Interviewer: The target is an acyl-CoA thioesterase from Cytophagales, or possibly one domain of it. Its sequence is: MKEFSLDIDINSEDIDELGHVNNIVYLKWVQETARAHWENVAPSEMQDQNIWVVLRHEIDYKKEILINDNIQTKTKVLNMKGPLSKRQVEIYSNNILAAKAVTTWCLLNKDTRKPRNISKEYEMLFL

The starting minibinder is: MSKEEEKFVELVLEALEKIEEGDPDEDYTLEVEDENGNLNAGLYYDKDDREIHIIVVQRKNGKLKVEELEFDYDDLDKDEVKEEVEEALSS

Co-folded model of the target and the binder:
């Protein structure tokens, strides 16, 4: 239910020699979308005390993206367990699903770098 | 493996024993670290899936390395856990 959307601008630097958006750029957008959702929803103190690190990306590439395509991402958190969060990001090109990613994130205390359990307060913000 | 790493692995196994001694119908979270804060682990037992997650965090050459290891509670092998934690530290 708590879905976040982001409109993405394609830069000329994102295009490979074949005229398509480079696959590495899809992951850049996945991470930008997750960060934007976190920054939009989390109180500033949560953002100051914590960091998220990626443990694993799983991404399915379904459609090539061209320089003139209109890009929107949509993201939601699938679950949170202990310090772990699984997040889905879908990348749409001209309203057609171009890629779907599931990323496993781990919450760490920003100062000590220890894994930190995701509190119920955090869960209520995203699930 | 260094003496510091060997002691850290022992702390992880001690934390694992505390999870095994606890109520398997409850979630557990435990944390361990070495003396210098360069090696950290979080252990999380998920009662719903009956899985133990060990997140190993190390600072190596100015970089932060994070690895997650998963084990079944009902088929837990401490020698296997020890080996996988040691591999995480050496890679």
């Amino acid at each position: 239910m708590k879905e976040f959307s982001l409109d993405i601008d394609i830069n000329s630097e994102d295009i490979d020699e074949l005229g398509h958006v480079n696959n590495i750029v899809y992951l850049k957008w996945v991470q930008e979308t997750a960060r934007a959702h976190w920054e939009n929803v989390a109180p500033s103190e949560m953002q100051d005390q914590n960091i998220w690190v990626v443990l694993r990306h799983e991404i399915d590439y379904k459609k090539e993206i061209l320089i003139n395509d209109n890009i929107q991402t949509k993201t939601k958190v699938l679950n949170m367990k202990g310090p772990l969060s699984k997040r889905q990001v879908e990348i749409y090109s001209n309203n057609i699903l171009a890629a779907k990613a599931v990323t496993t994130w781990c919450l760490l205390n920003k100062d000590t770098r220890k894994p930190r359990n995701i509190s119920k307060e955090y869960e209520m913000l995203f699930l | 493996m260094s003496k510091e790493e060997e002691k850290f692995v022992e702390l992880v196994l001690e934390a694992l024993e505390k999870i095994e001694e606890g109520d398997p119908d409850e979630d557990y979270t435990l944390e361990v670290e070495d003396e210098n804060g360069n090696l950290n682990a979080g252990l999380y037992y998920d009662k719903d899936d009956r899985e133990i997650h060990i997140i190993v965090v190390q600072r190596k050459n100015g970089k932060l390395k994070v690895e997650e290891l998963e084990f079944d509670y009902d088929d837990l092998d401490k020698d296997e856990v020890k080996e996988e934690v040691e591999e995480a530290l050496s890679s």

Where do they meet?

Designer: The binder lays its strands across target strand residues, including V53, L55, K81 and L84, and a target loop that includes R113 through N117. The site mixes nonpolar side chains with positive charges. Every structure and change in binding described here comes from computation, not measurement.

Interviewer: Each mutant carries an edit to the binder and is compared with the baseline, the best design so far. What does S90A do?

Designer: S90, in the second helix, has no lasting contact with the target. Predicted binding is essentially unchanged. Alanine makes no contact either, and the edit is not kept.

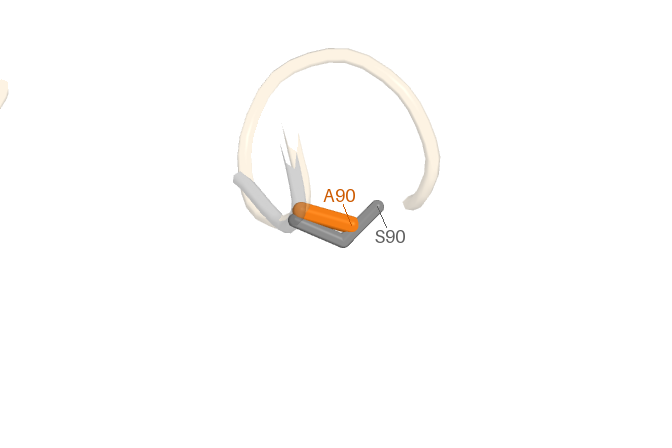
S90A is shown with the old side chain gray and the new one orange; target residues, blue in close-ups, are too distant to appear here. The close-ups each come from a single predicted structure, whose polar contacts are dashed; the discussion ignores those that don't recur across predictions.

Interviewer: What about V57Q, in the third strand?

Designer: V57 rests against target P115. The edit is computed to be unfavorable, so valine stays. The mutant cannot be placed reliably on the target, leaving no contacts to explain the result, though a polar amide may suit the proline ring poorly.

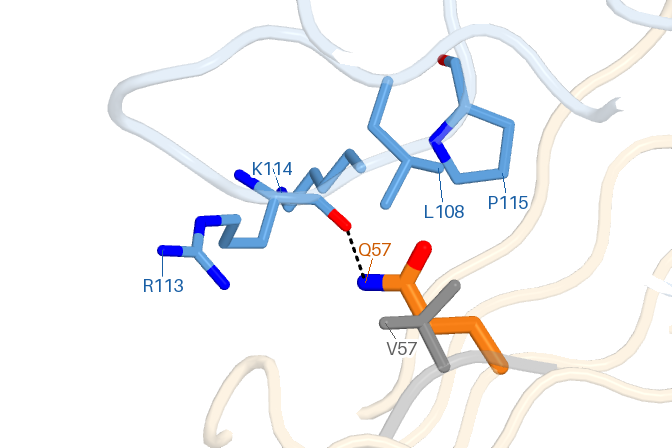
V57Q is shown with target L108, R113, K114 and P115.

Interviewer: And V57L, at that same contact with target P115?

Designer: It is expected to reduce affinity and is dropped. Again the binding arrangement is uncertain. Leucine is nonpolar like valine, so that property alone seems insufficient here.

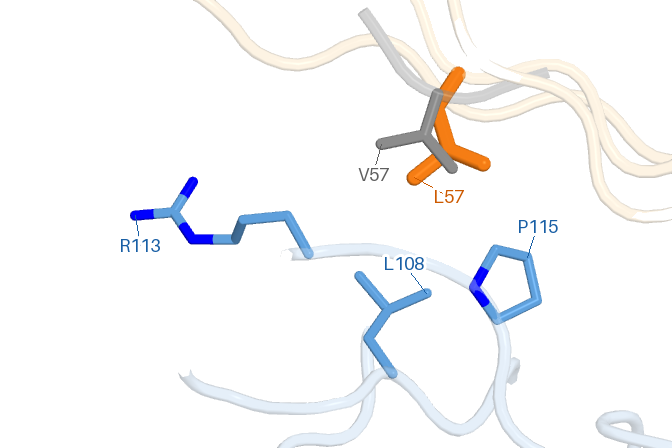
V57L appears beside target L108, R113 and P115.

Interviewer: What happens with D49N?

Designer: D49, in a binder loop, forms a salt bridge with target K81. Predicted binding holds level, and the baseline stands. The neutral asparagine only grazes K81, while binder V57 gains contact with target R113. The bridge may be dispensable because binder D46 also pairs with K81.

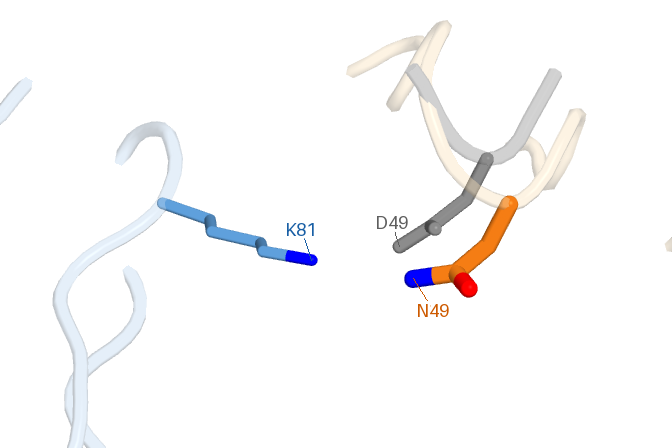
D49N is drawn with target K81.

Interviewer: How does E51I fare?

Designer: E51 sits in the third strand without steadily engaging the target. The edit is computed to be neutral and is set aside. Isoleucine finds no partner either, although binder V57 again picks up target R113.

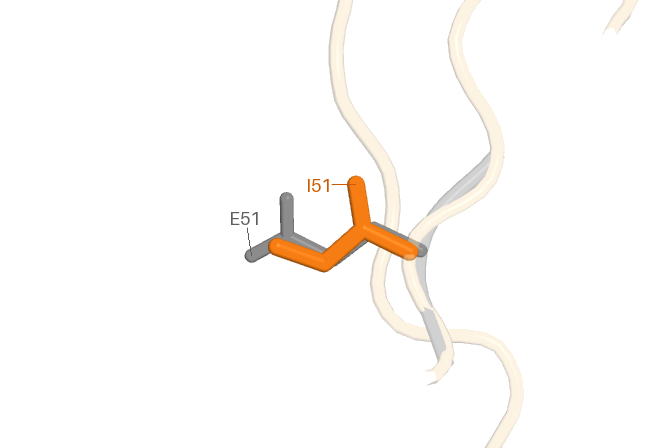
E51I is shown with no target residue near enough to draw.

Interviewer: What does V57Y do where valine meets target P115?

Designer: Expected affinity is about the same, so valine remains. Tyrosine still lies against P115, but the binder shifts. Its H53 gains contact with target K81 as its Y44 loses that contact, its N40 leaves target K114, and its T29 loses a hydrogen bond to target N117. The large ring seems to be accommodated by rearrangement, with no net benefit.

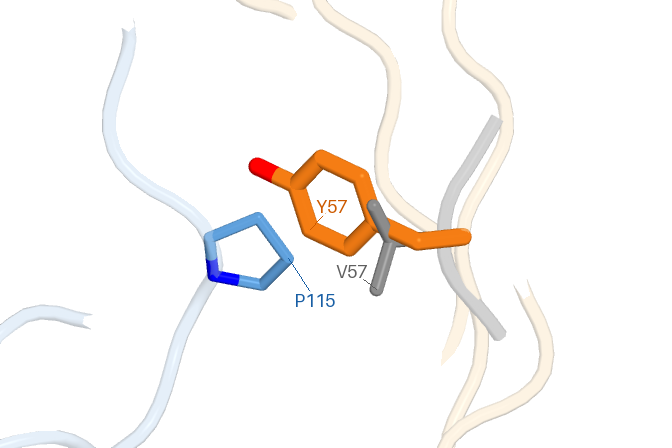
V57Y is shown with target P115, the old binder overlaid on the new pose.

Interviewer: What about G42M, in the second strand?

Designer: G42 only brushes target P115. With the edit, predicted binding is much stronger, and this mutant becomes the baseline. Methionine nestles against target P83, P115, R116 and N117, while binder T29 loses its packing against N117 but retains the hydrogen bond. Glycine has no side chain, so the flexible, nonpolar methionine probably fills space left empty beside the two prolines.

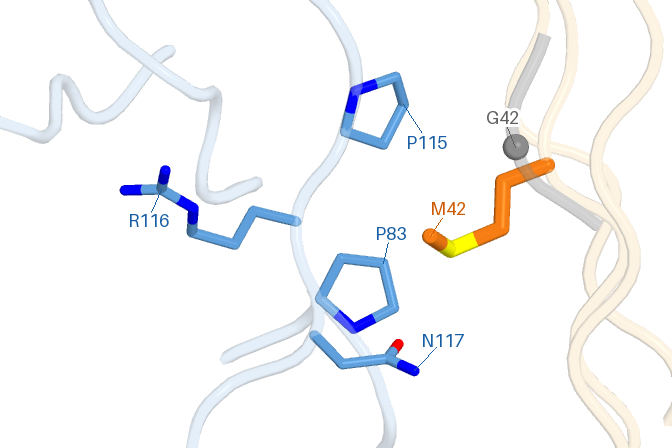
G42M appears among target P83, P115, R116 and N117.

Interviewer: How does V66A compare with that baseline?

Designer: V66, in the fourth strand, sits against target V53 and L55. The edit is computed to be strongly unfavorable and is discarded. Alanine scarcely reaches either residue, which suggests that this hydrophobic patch needs a larger side chain to cover it.

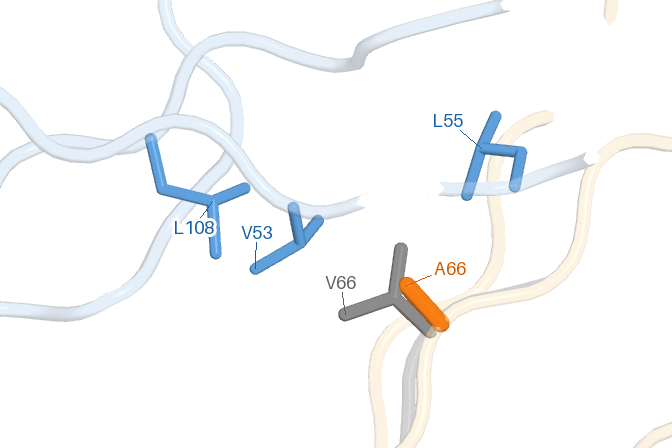
V66A is shown with target V53, L55 and L108.

Interviewer: And S91Q?

Designer: S91, at the binder's C-terminus, has no stable target contact. Predicted affinity hardly moves, and serine stays. Glutamine likewise remains out of the interface.

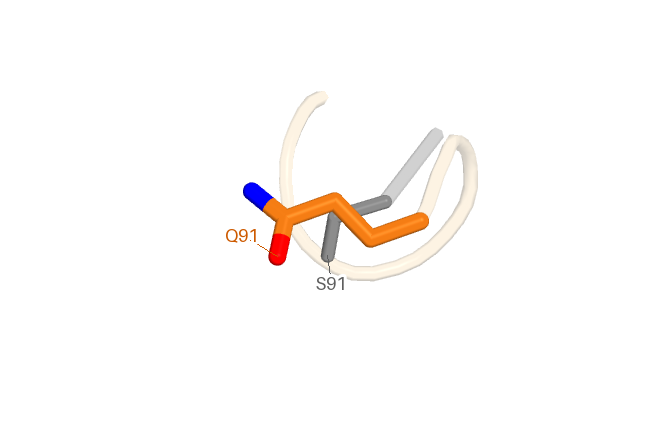
S91Q is drawn without any nearby target residue.

Interviewer: What comes of L64F?

Designer: L64, in the fourth strand, leans on target R113. No real change in affinity is expected, so the edit is not adopted. Phenylalanine meets the same arginine, and its ring apparently offers nothing beyond what leucine provides.

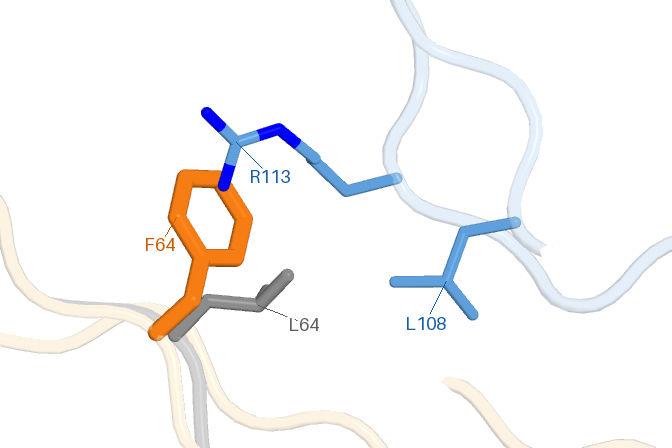
L64F appears with target L108 and R113.

Interviewer: What about H53R?

Designer: Binder H53, in the third strand, touches target L84. Predicted binding is weaker, and the baseline is retained. Arginine gives up the L84 contact and puts its positive charge near target K81. Both lost packing and repulsion could contribute.

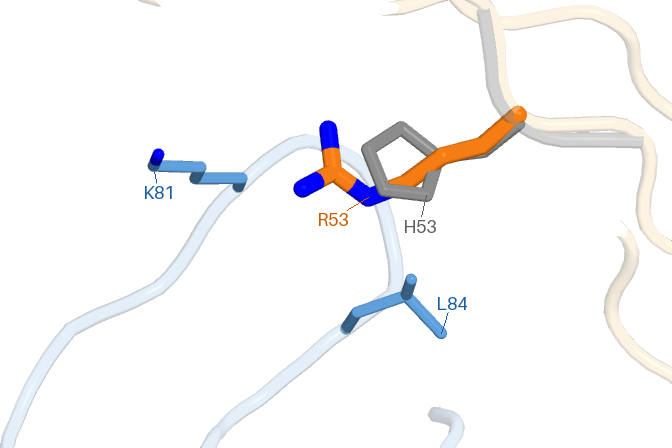
H53R is shown beside target K81 and L84.

Interviewer: What does V66I do where valine covers target V53 and L55?

Designer: It is computed to make little difference and is not carried forward. Isoleucine keeps both contacts and also reaches target L108. Taken with the alanine result, this suggests that valine already supplies enough bulk.

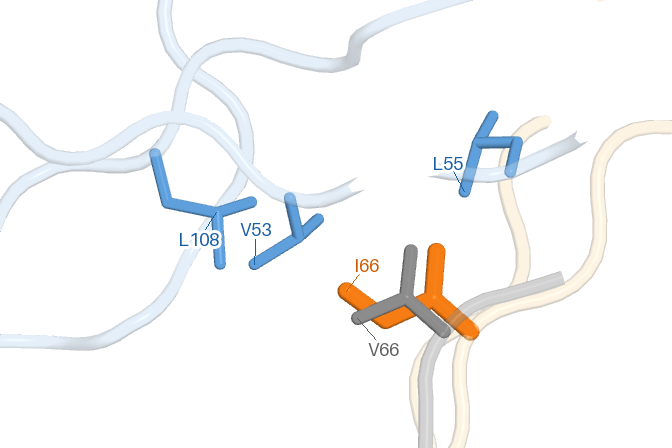
V66I is drawn with target V53, L55 and L108.

Interviewer: And L64E, replacing the leucine against target R113?

Designer: Predicted binding is similar, so leucine stays. Glutamate keeps the packing and adds a salt bridge to R113, while binder R59 hydrogen-bonds to that residue's backbone. The cost of taking water away from the charges may cancel what these bonds offer.

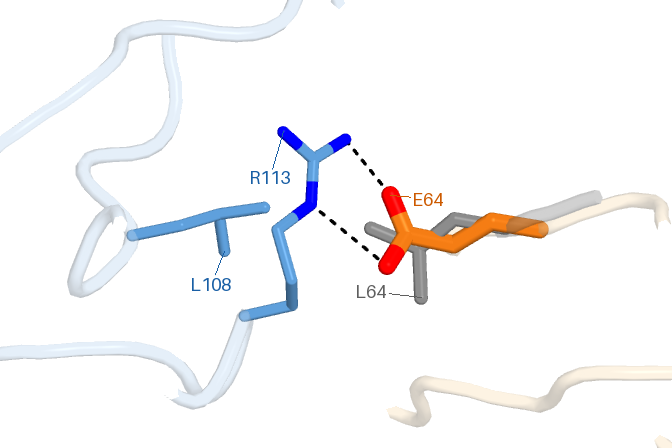
L64E appears beside target L108 and R113.

Interviewer: How about H53L, where histidine touches target L84?

Designer: This edit is expected to enhance affinity, and it joins G42M in the baseline. Leucine contacts both target L84 and K81. Elsewhere, binder Y44 gains contact with target N117, and binder E51 forms a salt bridge with K81. Leucine probably suits L84 and the hydrocarbon stem of the lysine, without the like charge that arginine brings.

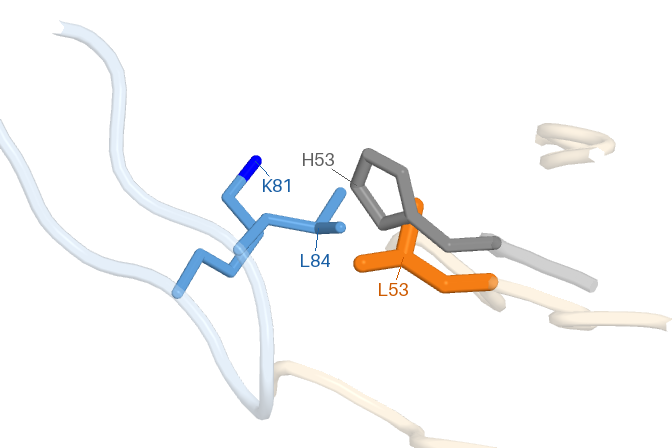
H53L is shown with target K81 and L84.

Interviewer: What does M1L do?

Designer: M1, at the binder's N-terminus, makes no persistent target contact. The edit is computed to be neutral and is left out. Leucine does not engage the target either.

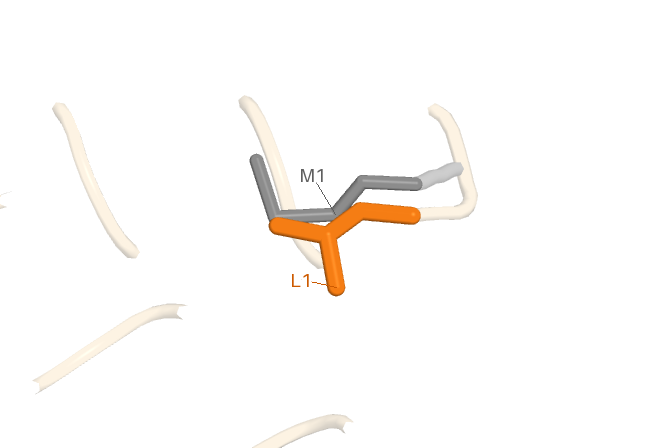
M1L is shown with no target residue in range.

Interviewer: And K3L?

Designer: K3 lies in the first helix, outside the interface. Expected affinity stays much the same, and lysine remains. Leucine also lacks a target partner, so the charge here seems to matter little.

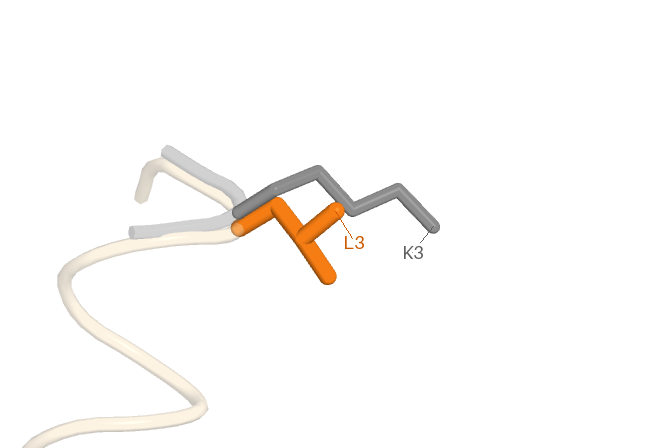
K3L appears with no target residue close enough to include.

Interviewer: What happens with T29S?

Designer: T29, in the first strand, hydrogen-bonds to target N117. Predicted binding is about equal, so threonine is kept. Serine preserves the bond, suggesting that threonine's extra methyl group contributes little.

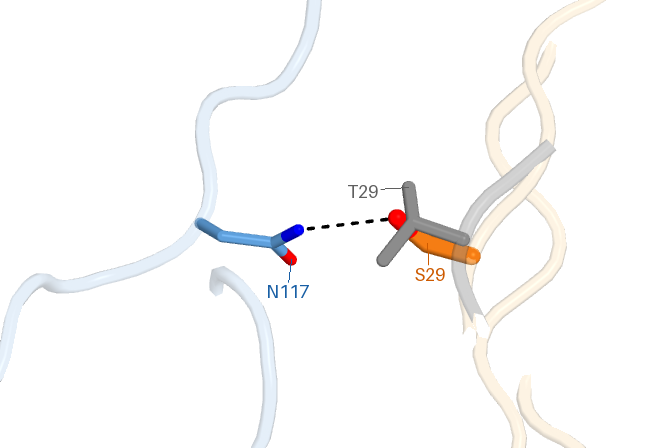
T29S is drawn with target N117.

Interviewer: Which design comes out best overall?

Designer: The one carrying G42M and H53L. Its predicted binding is much stronger than the starting design's, and its interface is modelled with confidence. Its sequence is: MSKEEEKFVELVLEALEKIEEGDPDEDYTLEVEDENGNLNAMLYYDKDDREILIIVVQRKNGKLKVEELEFDYDDLDKDEVKEEVEEALSS

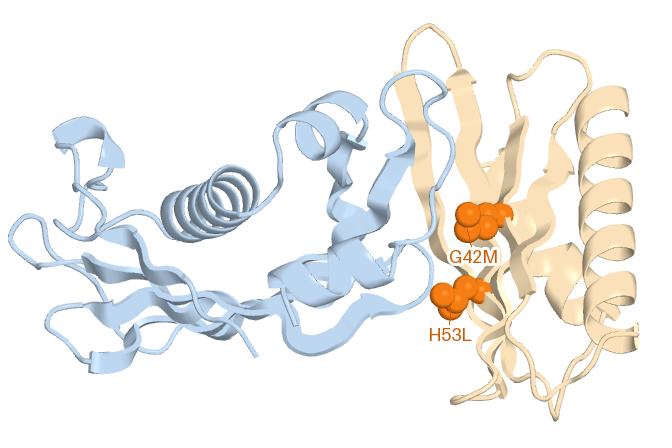
The whole final complex shows the target in pale blue and the binder in pale orange, with the side chains changed by G42M and H53L as orange spheres.

Interviewer: So what does this target want from a binder?

Designer: The predictions favor well-fitted nonpolar side chains on the binder's strands. That means methionine at 42 against target P83 and P115 through N117, leucine at 53 against target K81 and L84, and valine or isoleucine at 66 over target V53 and L55. At binder position 57, valine suits target P115, and tyrosine is tolerated with a shift. Binder Y44 and I55 add further packing, though no edit tests them.

Around this core, acidic binder residues pair with target K81 and K114, and a hydroxyl side chain at binder position 29 bonds to target N117. There is latitude here: losing the salt bridge at binder position 49 or adding one at 64 leaves predicted binding about the same, as do edits away from the interface. In the binder, the predictions argue against shrinking 66 to alanine, putting glutamine or leucine at 57, and placing a positive charge at 53 beside target K81.